The target was the ubiquitin-like modifier HUB1.

Target sequence: MIEVIVSDRLGKKIVVKCLEEDTVEDFKKMVSLQMGGSSYKKLVLQKGNSVLKDHITLEDYEIHNGTHLELYYS

Starting nanobody, numbered sequentially along the chain: EVQLVESGGGLVQPGGSLRLSCAASGFTISDTAAAWYRQAPGKGRELVAGITDSGRTLYADSVKGRFTISRDNAKNTLYLQMNSLRPEDTAVYYCAAIVLDRRTGDYRSHWGQGTLVTVSS

Co-folded model of the target and the binder:
């Protein structure tokens, strides 16, 4: 279990509990639940300058406890 | 039209078990990501367990090994099996799901009204 910090462009910040072996797609579903907003398919996550791809795991992107991600809406 | 209705809460002794149900209507529960959250008095709402439409599950550390999230597609129902209950599990339990908004074609989060679980001797 890790906690990942997700911030959007409007300054909204949430902490999402997840597993490092989760795919980005599964993570987006949990983010969408906590944000109360749009479809997870419209969410775009970035780590630094890298746009995260749905089928890759969080651990493959070196996303660990306390990692910060940026959220954009497509 | 979209509804999530929790049931199964109540008073139980420490070490006991309860099974919470979340009956879904207006959408198919297995086509969506869904979760159970809880809120203890004076505390914030926290994730308890989640399940994706692909079947991947997630549990808070405090309930891992004691609670099990599941779905029954025939009944369009989400469950939380709670075993080895402790006083700190006392909370209002909410189910939530990401549901297709037929007006926009977008998925949106929906929440039930909650069911109270009290664990006390």
């Amino acid at each position: 279990m890790i906690e990942v910090i997700v911030s959007d462009r409007l300054g909204k910040k949430i902490v999402v509990k997840c597993l490092e072996e989760d795919t980005v797609e599964d993570f987006k579903k949990m983010v969408s639940l906590q944000m109360g907003g749009s479809s997870y398919k419209k969410l775009v996550l970035q780590k630094g300058n890298s746009v995260l791809k749905d089928h890759i795991t969080l651990e493959d992107y070196e996303i660990h406890n306390g990692t910060h991600l940026e959220l954009y809406y497509s | 039209e979209v509804q999530l209705v929790e049931s199964g809460g109540g008073l139980v002794q420490p070490g006991g078990s309860l099974r919470l149900s979340c009956a879904a209507s207006g959408f198919t529960i297995s086509d969506t990501a869904a979760a159970w959250y809880r809120q203890a008095p004076g505390k914030g709402r926290e994730l308890v367990a989640g399940i994706t439409d692909s079947g991947r599950t997630l549990y808070a550390d405090s309930v891992k090994g004691r609670f099990t999230i599941s779905r029954d597609n025939a009944k369009n129902t989400l469950y939380l099996q709670m075993n080895s209950l402790r006083p700190e599990d006392t909370a209002v339990y909410y189910c939530a799901a990401i549901v297709l908004d037929r007006r926009t074609g977008d998925y949106r989060s929906h929440w039930g009204q909650g069911t109270l679980v009290t664990v006390s001797s």

Effects on binding were inferred from modelled complexes, so both structures and outcomes were computed rather than measured.

## Round 1: Ile98Val

Ile98Val, in the binder's CDR3, was assessed, and the predicted verdict was neutral. Isoleucine had rested against Lys29 and Leu33 on the target helix, whereas the shorter valine lay against target Leu33 and Tyr40. One packing partner was apparently traded for another of similar value, and the starting nanobody remained the working design.

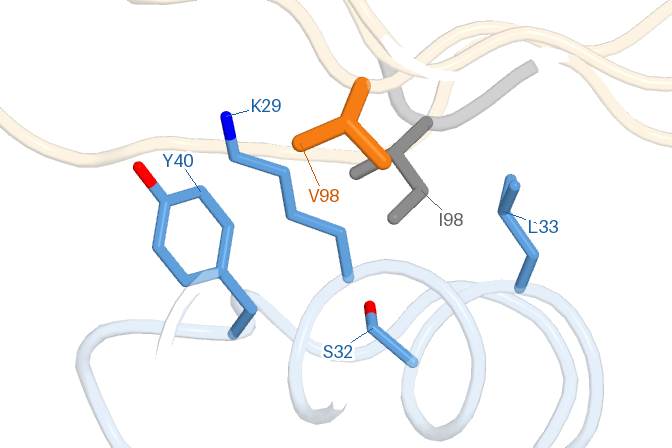
Ile98Val with target Lys29, Ser32, Leu33 and Tyr40, showing the old side chain in gray, the new one in orange and target residues in blue. Only one of the repeated predictions is pictured each time, with dashes for its possible hydrogen bonds; the text counts only contacts that most of the models share.

## Round 2: Tyr59Met

For predicted binding to HUB1, Tyr59Met in CDR2 was inconsequential and was not kept. Tyrosine had only grazed target Met1, and methionine made similarly faint contact with target Lys17. A salt bridge appeared between binder Asp61 and that lysine, without net benefit.

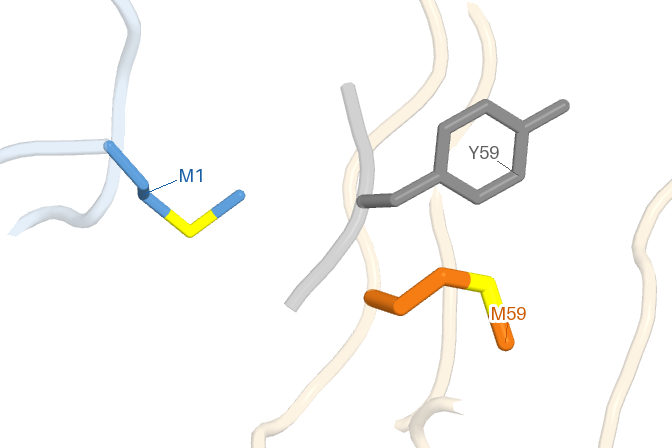
Tyr59Met beside target Met1.

## Round 3: Arg108Gln

Arg108Gln in CDR3 had no appreciable computed effect and was set aside. Both side chains merely brushed target Gly37, suggesting that the positive charge contributed little. Elsewhere, binder Tyr37 gained packing against target Leu33, while binder Asp61 approached the like-charged target Glu3.

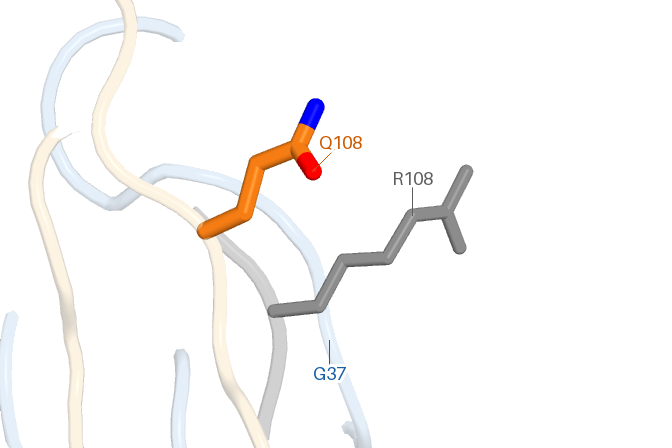
Arg108Gln beside target Gly37.

## Round 4: Thr52Gly

The modelled verdict on Thr52Gly in CDR2 was a gain, and it entered the working design. Threonine had lain against Asp26 on the target helix, while glycine made no stable contact. Binder Leu47 now reached target Lys17, and binder Arg108 hydrogen-bonded to the backbone of target Gly37, although binder Arg56 lost its packing against target Asp22. Removing a branched side chain may have let the surrounding surfaces settle together.

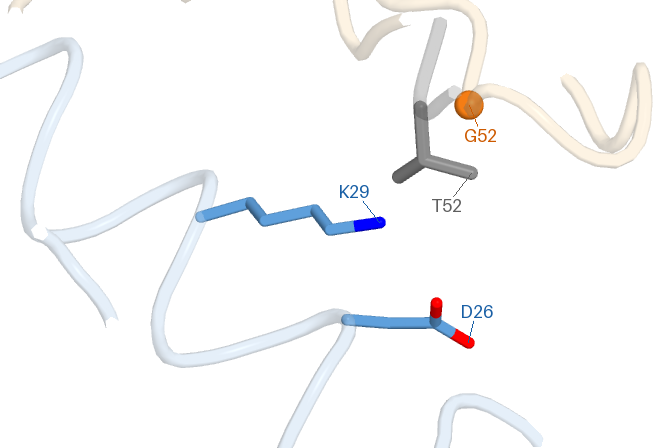
Thr52Gly with target Asp26 and Lys29.

## Round 5: Arg56His

Arg56His in CDR2 was harmful to predicted binding and was discarded. Arginine had extended along target Leu19 and Glu21 and formed a salt bridge with target Asp22. Histidine, shorter and mostly uncharged, was probably a poor substitute at this acidic patch, although the variant could not be placed reliably enough to read its contacts.

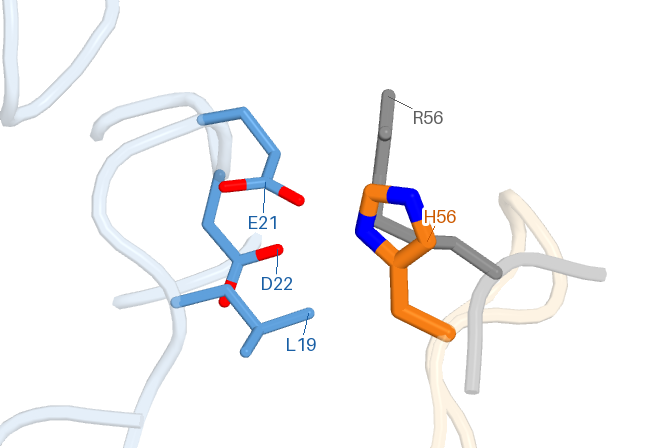
Arg56His with target Leu19, Glu21 and Asp22.

## Round 6: Asp106Glu

Asp106Glu in CDR3 had essentially no predicted effect, so aspartate stayed. Both residues formed a salt bridge with target Lys42, whose flexible side chain presumably accommodated the extra methylene group.

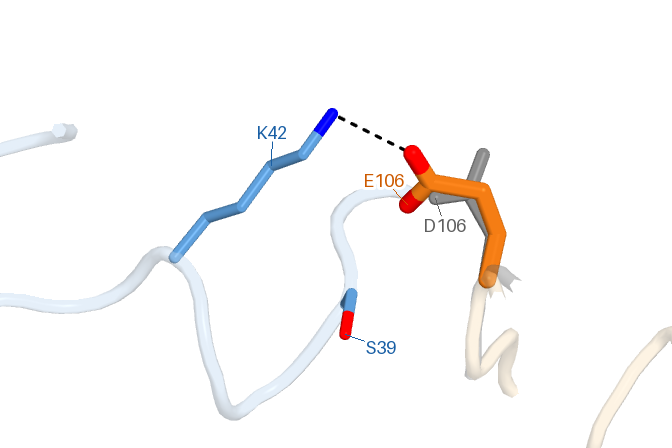
Asp106Glu with target Ser39 and Lys42.

## Round 7: Ile51Leu/Arg56Ser/Ser109Leu

Assessment of Ile51Leu/Arg56Ser/Ser109Leu returned a large predicted gain, and all three mutations were carried forward. The binder shifted on the target. In CDR2, Leu51 lightly touched target Met30 and Leu33, where isoleucine had made no lasting contact. Ser56 gave up the arginine's contacts, including the salt bridge to target Asp22, and sat against target Cys18 and Met30. In CDR3, Ser109 had hydrogen-bonded to the backbone of target Ser32 and touched Leu33, whereas leucine covered target Gly37.

Binder Ala35 and Leu47 now packed against target Leu33, and binder Tyr37 hydrogen-bonded to its backbone. In exchange, binder Leu47 left target Lys17 and Met30, and binder Leu58 left target Cys18. Better enclosure of the hydrophobic helix face plausibly outweighed the lost salt bridge, but no single mutation could be credited.

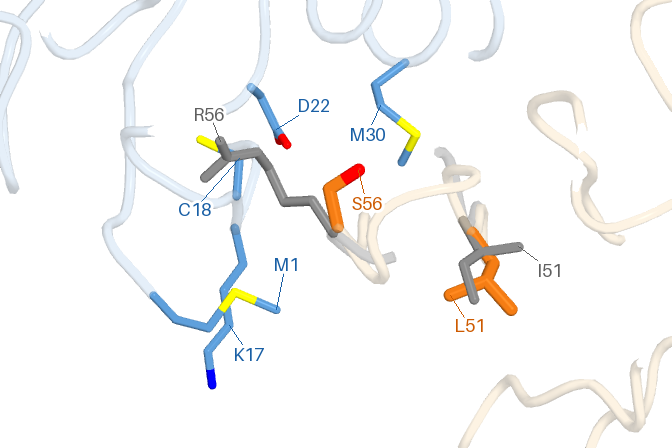
Arg56Ser and Ile51Leu with target Met1, Lys17, Cys18, Asp22 and Met30, the old binder superimposed on the new pose.

## Round 8: Ala35Val

For modelled binding, Ala35Val in CDR1 was very harmful, and alanine was retained. Its methyl group had fitted against target Leu33, whereas valine yielded no dependable pose. The space beside that leucine was probably too tight for a branched side chain.

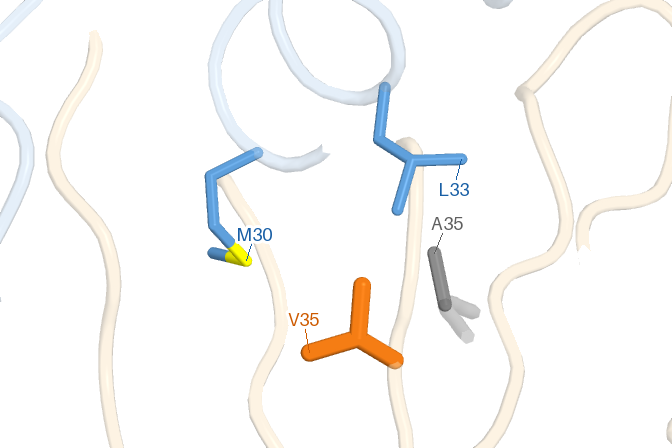
Ala35Val with target Met30 and Leu33.

## Round 9: Gly52Asn/Arg108Tyr/Leu109Ala

Gly52Asn/Arg108Tyr/Leu109Ala was predicted to be strongly unfavorable and was rejected. Binder position 52 exchanged a faint contact with target Met30 for equally faint ones with Asp22 and Asp26. Tyr108 skimmed target Gly37, as arginine had, along with Ser39 and Lys42. Ala109 kept the leucine's contact with target Gly37 and added Leu33.

The pose moved, bringing binder Tyr37 against target Leu33 and binder Leu58 against target Lys17. However, binder Ala35 and Leu47 came away from Leu33, and binder Ser54 lost its hydrogen bond to target Asp22. These losses may explain the decline, although the mutations' separate roles were unresolved.

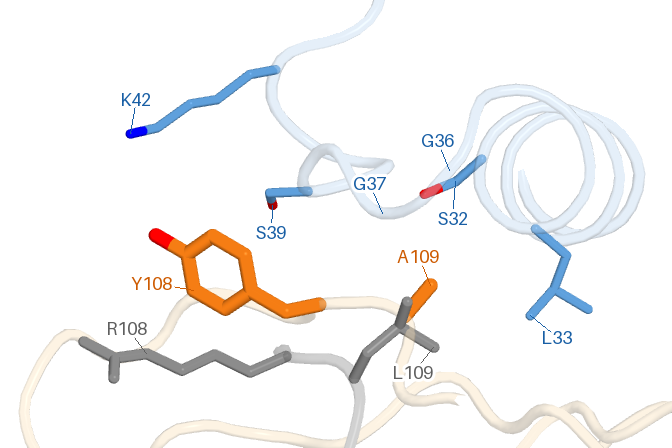
Leu109Ala and Arg108Tyr with target Ser32, Leu33, Gly36, Gly37, Ser39 and Lys42.

## Round 10: Leu109Thr

The computed verdict on Leu109Thr in CDR3 was a large loss, so leucine stayed. Threonine preserved the packing against target Gly37 and even added a hydrogen bond to its backbone, so the contacts did not explain the result. A larger nonpolar side chain may simply have covered this glycine-containing loop better.

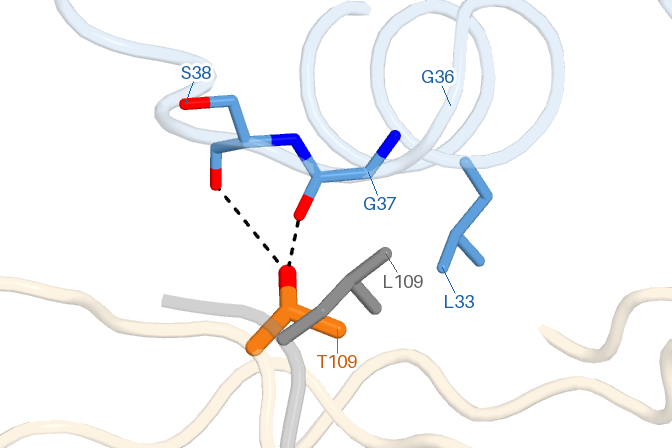
Leu109Thr with target Leu33, Gly36, Gly37 and Ser38.

## Round 11: Ile98Leu

Ile98Leu in CDR3 was beneficial for predicted binding and joined the working design. Leucine kept the isoleucine's contacts with target Lys29 and Leu33 but released Tyr40. Binder Gly105 gained a backbone hydrogen bond to target Lys41, and binder Tyr107 moved its packing from target Lys41 to Lys29, which binder Ala33 no longer contacted. Isoleucine and valine, comparable in the earlier pose, both branch next to the backbone, so moving the branch outward may have helped the loop seat itself.

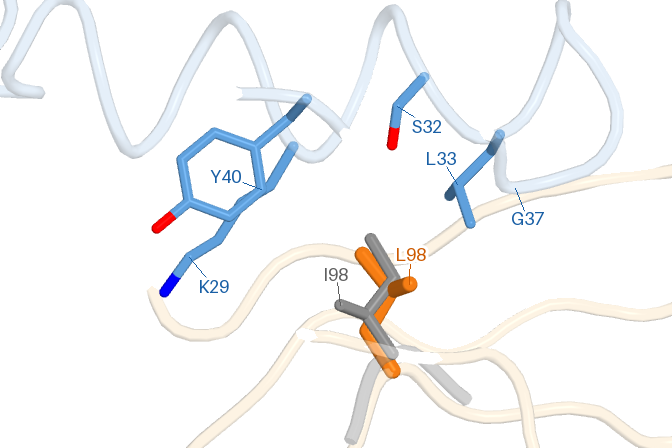
Ile98Leu with target Lys29, Ser32, Leu33, Gly37 and Tyr40.

## Round 12: Ser54Asp/Ser56Thr/Tyr107Phe

Ser54Asp/Ser56Thr/Tyr107Phe was strongly unfavorable in the predictions and was not adopted. In CDR2, Ser54 had hydrogen-bonded to target Asp22 and Ser56 had nestled against target Cys18 and Met30, while Tyr107 in CDR3 had lain against target Lys29 and Tyr40. The variant's placement was too uncertain to assign contacts. Repulsion between aspartates, crowding by threonine and loss of the tyrosine hydroxyl were all possible causes.

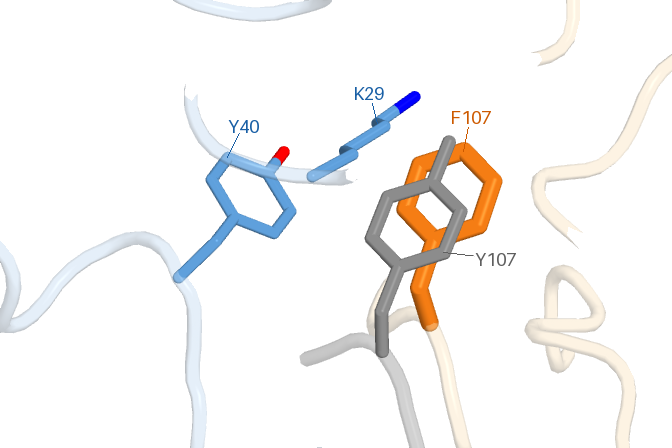
Tyr107Phe with target Lys29 and Tyr40, the variant superimposed on the earlier design's pose.

## Round 13: Gly52Ser

Gly52Ser in CDR2 was judged a large predicted loss and was dropped. Serine pressed against target Met30, which glycine had only grazed, and binder Ser56 gained a hydrogen bond to target Asp22. These added contacts did not account for the decline. Together with round 4, the result suggested that this position needed glycine's small size or backbone freedom.

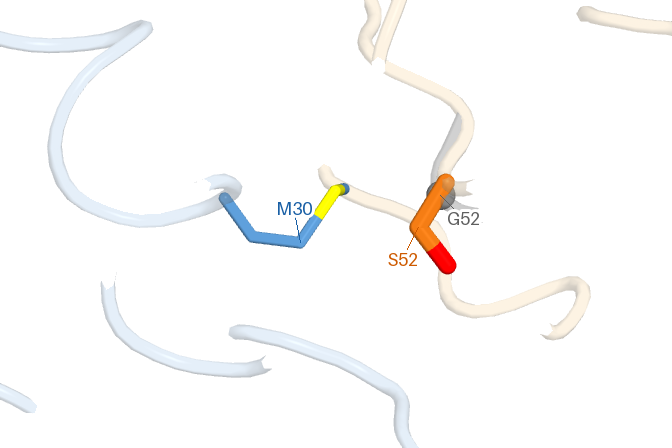
Gly52Ser beside target Met30.

## Round 14: Leu58Trp

For computed binding to HUB1, Leu58Trp in CDR2 was severely harmful, and leucine was kept. It had bridged Val16 on the target strand and Met30 on the helix. No credible arrangement emerged with tryptophan, whose rigid ring was probably too bulky for this hydrophobic junction.

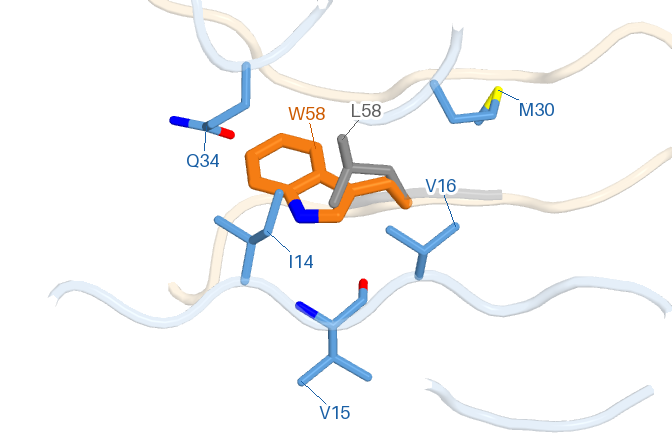
Leu58Trp with target Ile14, Val15, Val16, Met30 and Gln34, the variant superimposed on the earlier design's pose.

## Round 15: Asp53Ile/Leu98Ile/Asp106Thr

Asp53Ile/Leu98Ile/Asp106Thr was modelled as highly unfavorable and was discarded. Binder Asp53 had sat near the like-charged target Asp26, Leu98 had packed against target Lys29 and Leu33, and Asp106 had hydrogen-bonded to target Ser39. The variant adopted a different pose, with Ile98 against target Gln34, Ile53 just reaching that residue, and Thr106 brushing target Lys13 and Val15. Any relief of charge repulsion was evidently outweighed. Reversing round 11 may have contributed, but its share could not be separated.

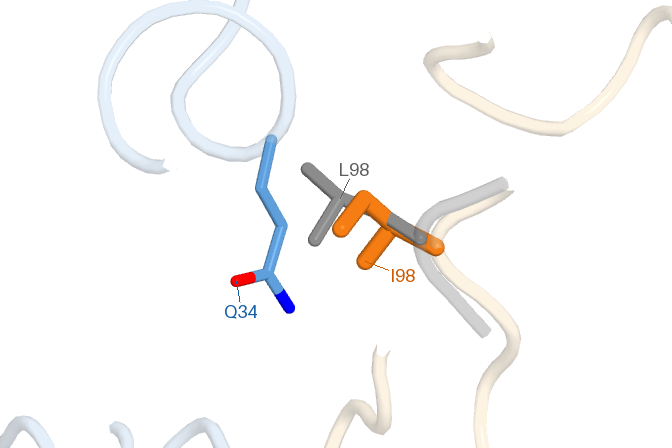
Leu98Ile with target Gln34, the old binder superimposed on the new pose.

## Round 16: Leu51Ile/Asp106Val/Arg108Tyr

The predicted verdict on Leu51Ile/Asp106Val/Arg108Tyr was a large loss, leaving the working design unchanged. Binder position 51 stayed in marginal contact with target Met30, and Tyr108 grazed target Gly37 where arginine had lacked a stable partner. Val106 could not reproduce the aspartate's hydrogen bond to target Ser39. Binder Leu98 gained contact with target Gly37, but binder Ser56 left target Met30 and binder Gly105 lost its bond to target Lys41. Weaker polar anchoring of CDR3 was a plausible cause, though no mutation was isolated.

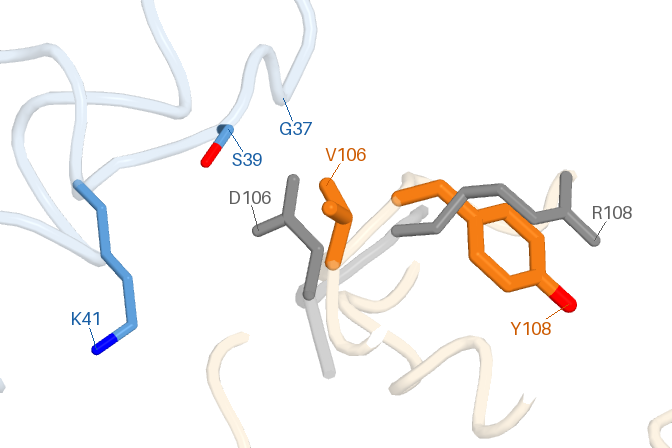
Asp106Val and Arg108Tyr with target Gly37, Ser39 and Lys41.

## Round 17: Thr57Asp

Thr57Asp in CDR2 was very harmful to predicted binding and was rejected. Aspartate retained the threonine's main-chain hydrogen bond with target Lys17 and added packing against it, while binder Asp53 gained a salt bridge to target Lys29. The contacts left the outcome unexplained, although partly burying a new charge could have been costly.

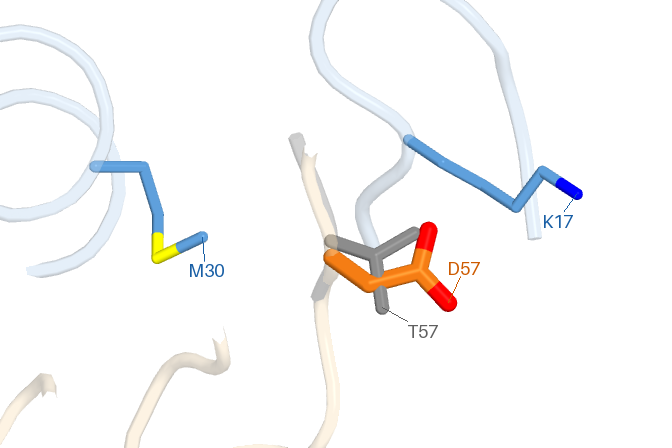
Thr57Asp with target Lys17 and Met30.

## The resulting design

The best design carried Ile51Leu/Thr52Gly/Arg56Ser/Ile98Leu/Ser109Leu. Its interface was modelled with confidence, and its predicted binding was far better than that of the starting nanobody.

Final sequence: EVQLVESGGGLVQPGGSLRLSCAASGFTISDTAAAWYRQAPGKGRELVAGLGDSGSTLYADSVKGRFTISRDNAKNTLYLQMNSLRPEDTAVYYCAALVLDRRTGDYRLHWGQGTLVTVSS

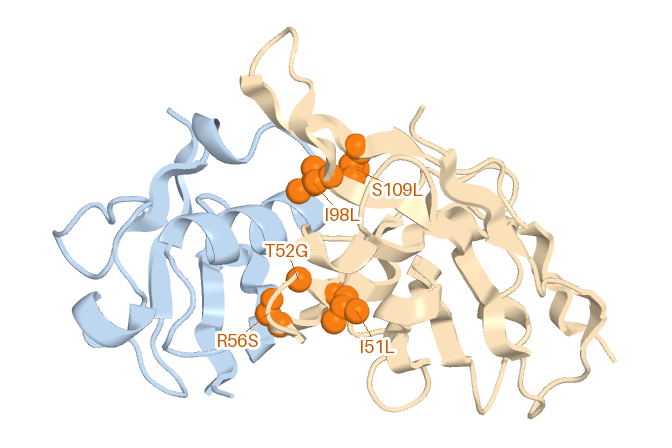
The whole final complex, with the target in pale blue, the binder in pale orange and side chains that differ from the start as orange spheres.

The predictions favored close aliphatic packing around target Leu33, supplied by a small binder Ala35 together with Leu47 and Leu98, while framework Tyr37 hydrogen-bonded to the target backbone. In CDR2 they favored glycine at 52, a small Ser56 against target Cys18 and Met30, and a medium-sized hydrophobic Leu58 between target Val16 and Met30. Neutral polar residues completed this side, with Ser54 bonded to target Asp22 and the Thr57 backbone paired with target Lys17. In CDR3, the preferred arrangement placed aromatic Tyr107 against target Lys29 and Tyr40 and nonpolar Leu109 over target Gly37, with Gly105 and Asp106 hydrogen-bonded to target Lys41 and Ser39, respectively.

The predictions disfavored added bulk at binder positions 35, 52 and 58, histidine at 56, aspartate at 57 and threonine at 109. Extra hydrogen bonds and salt bridges repeatedly failed to improve modelled binding, which appeared to depend more on a snug fit around target Met30 and Leu33.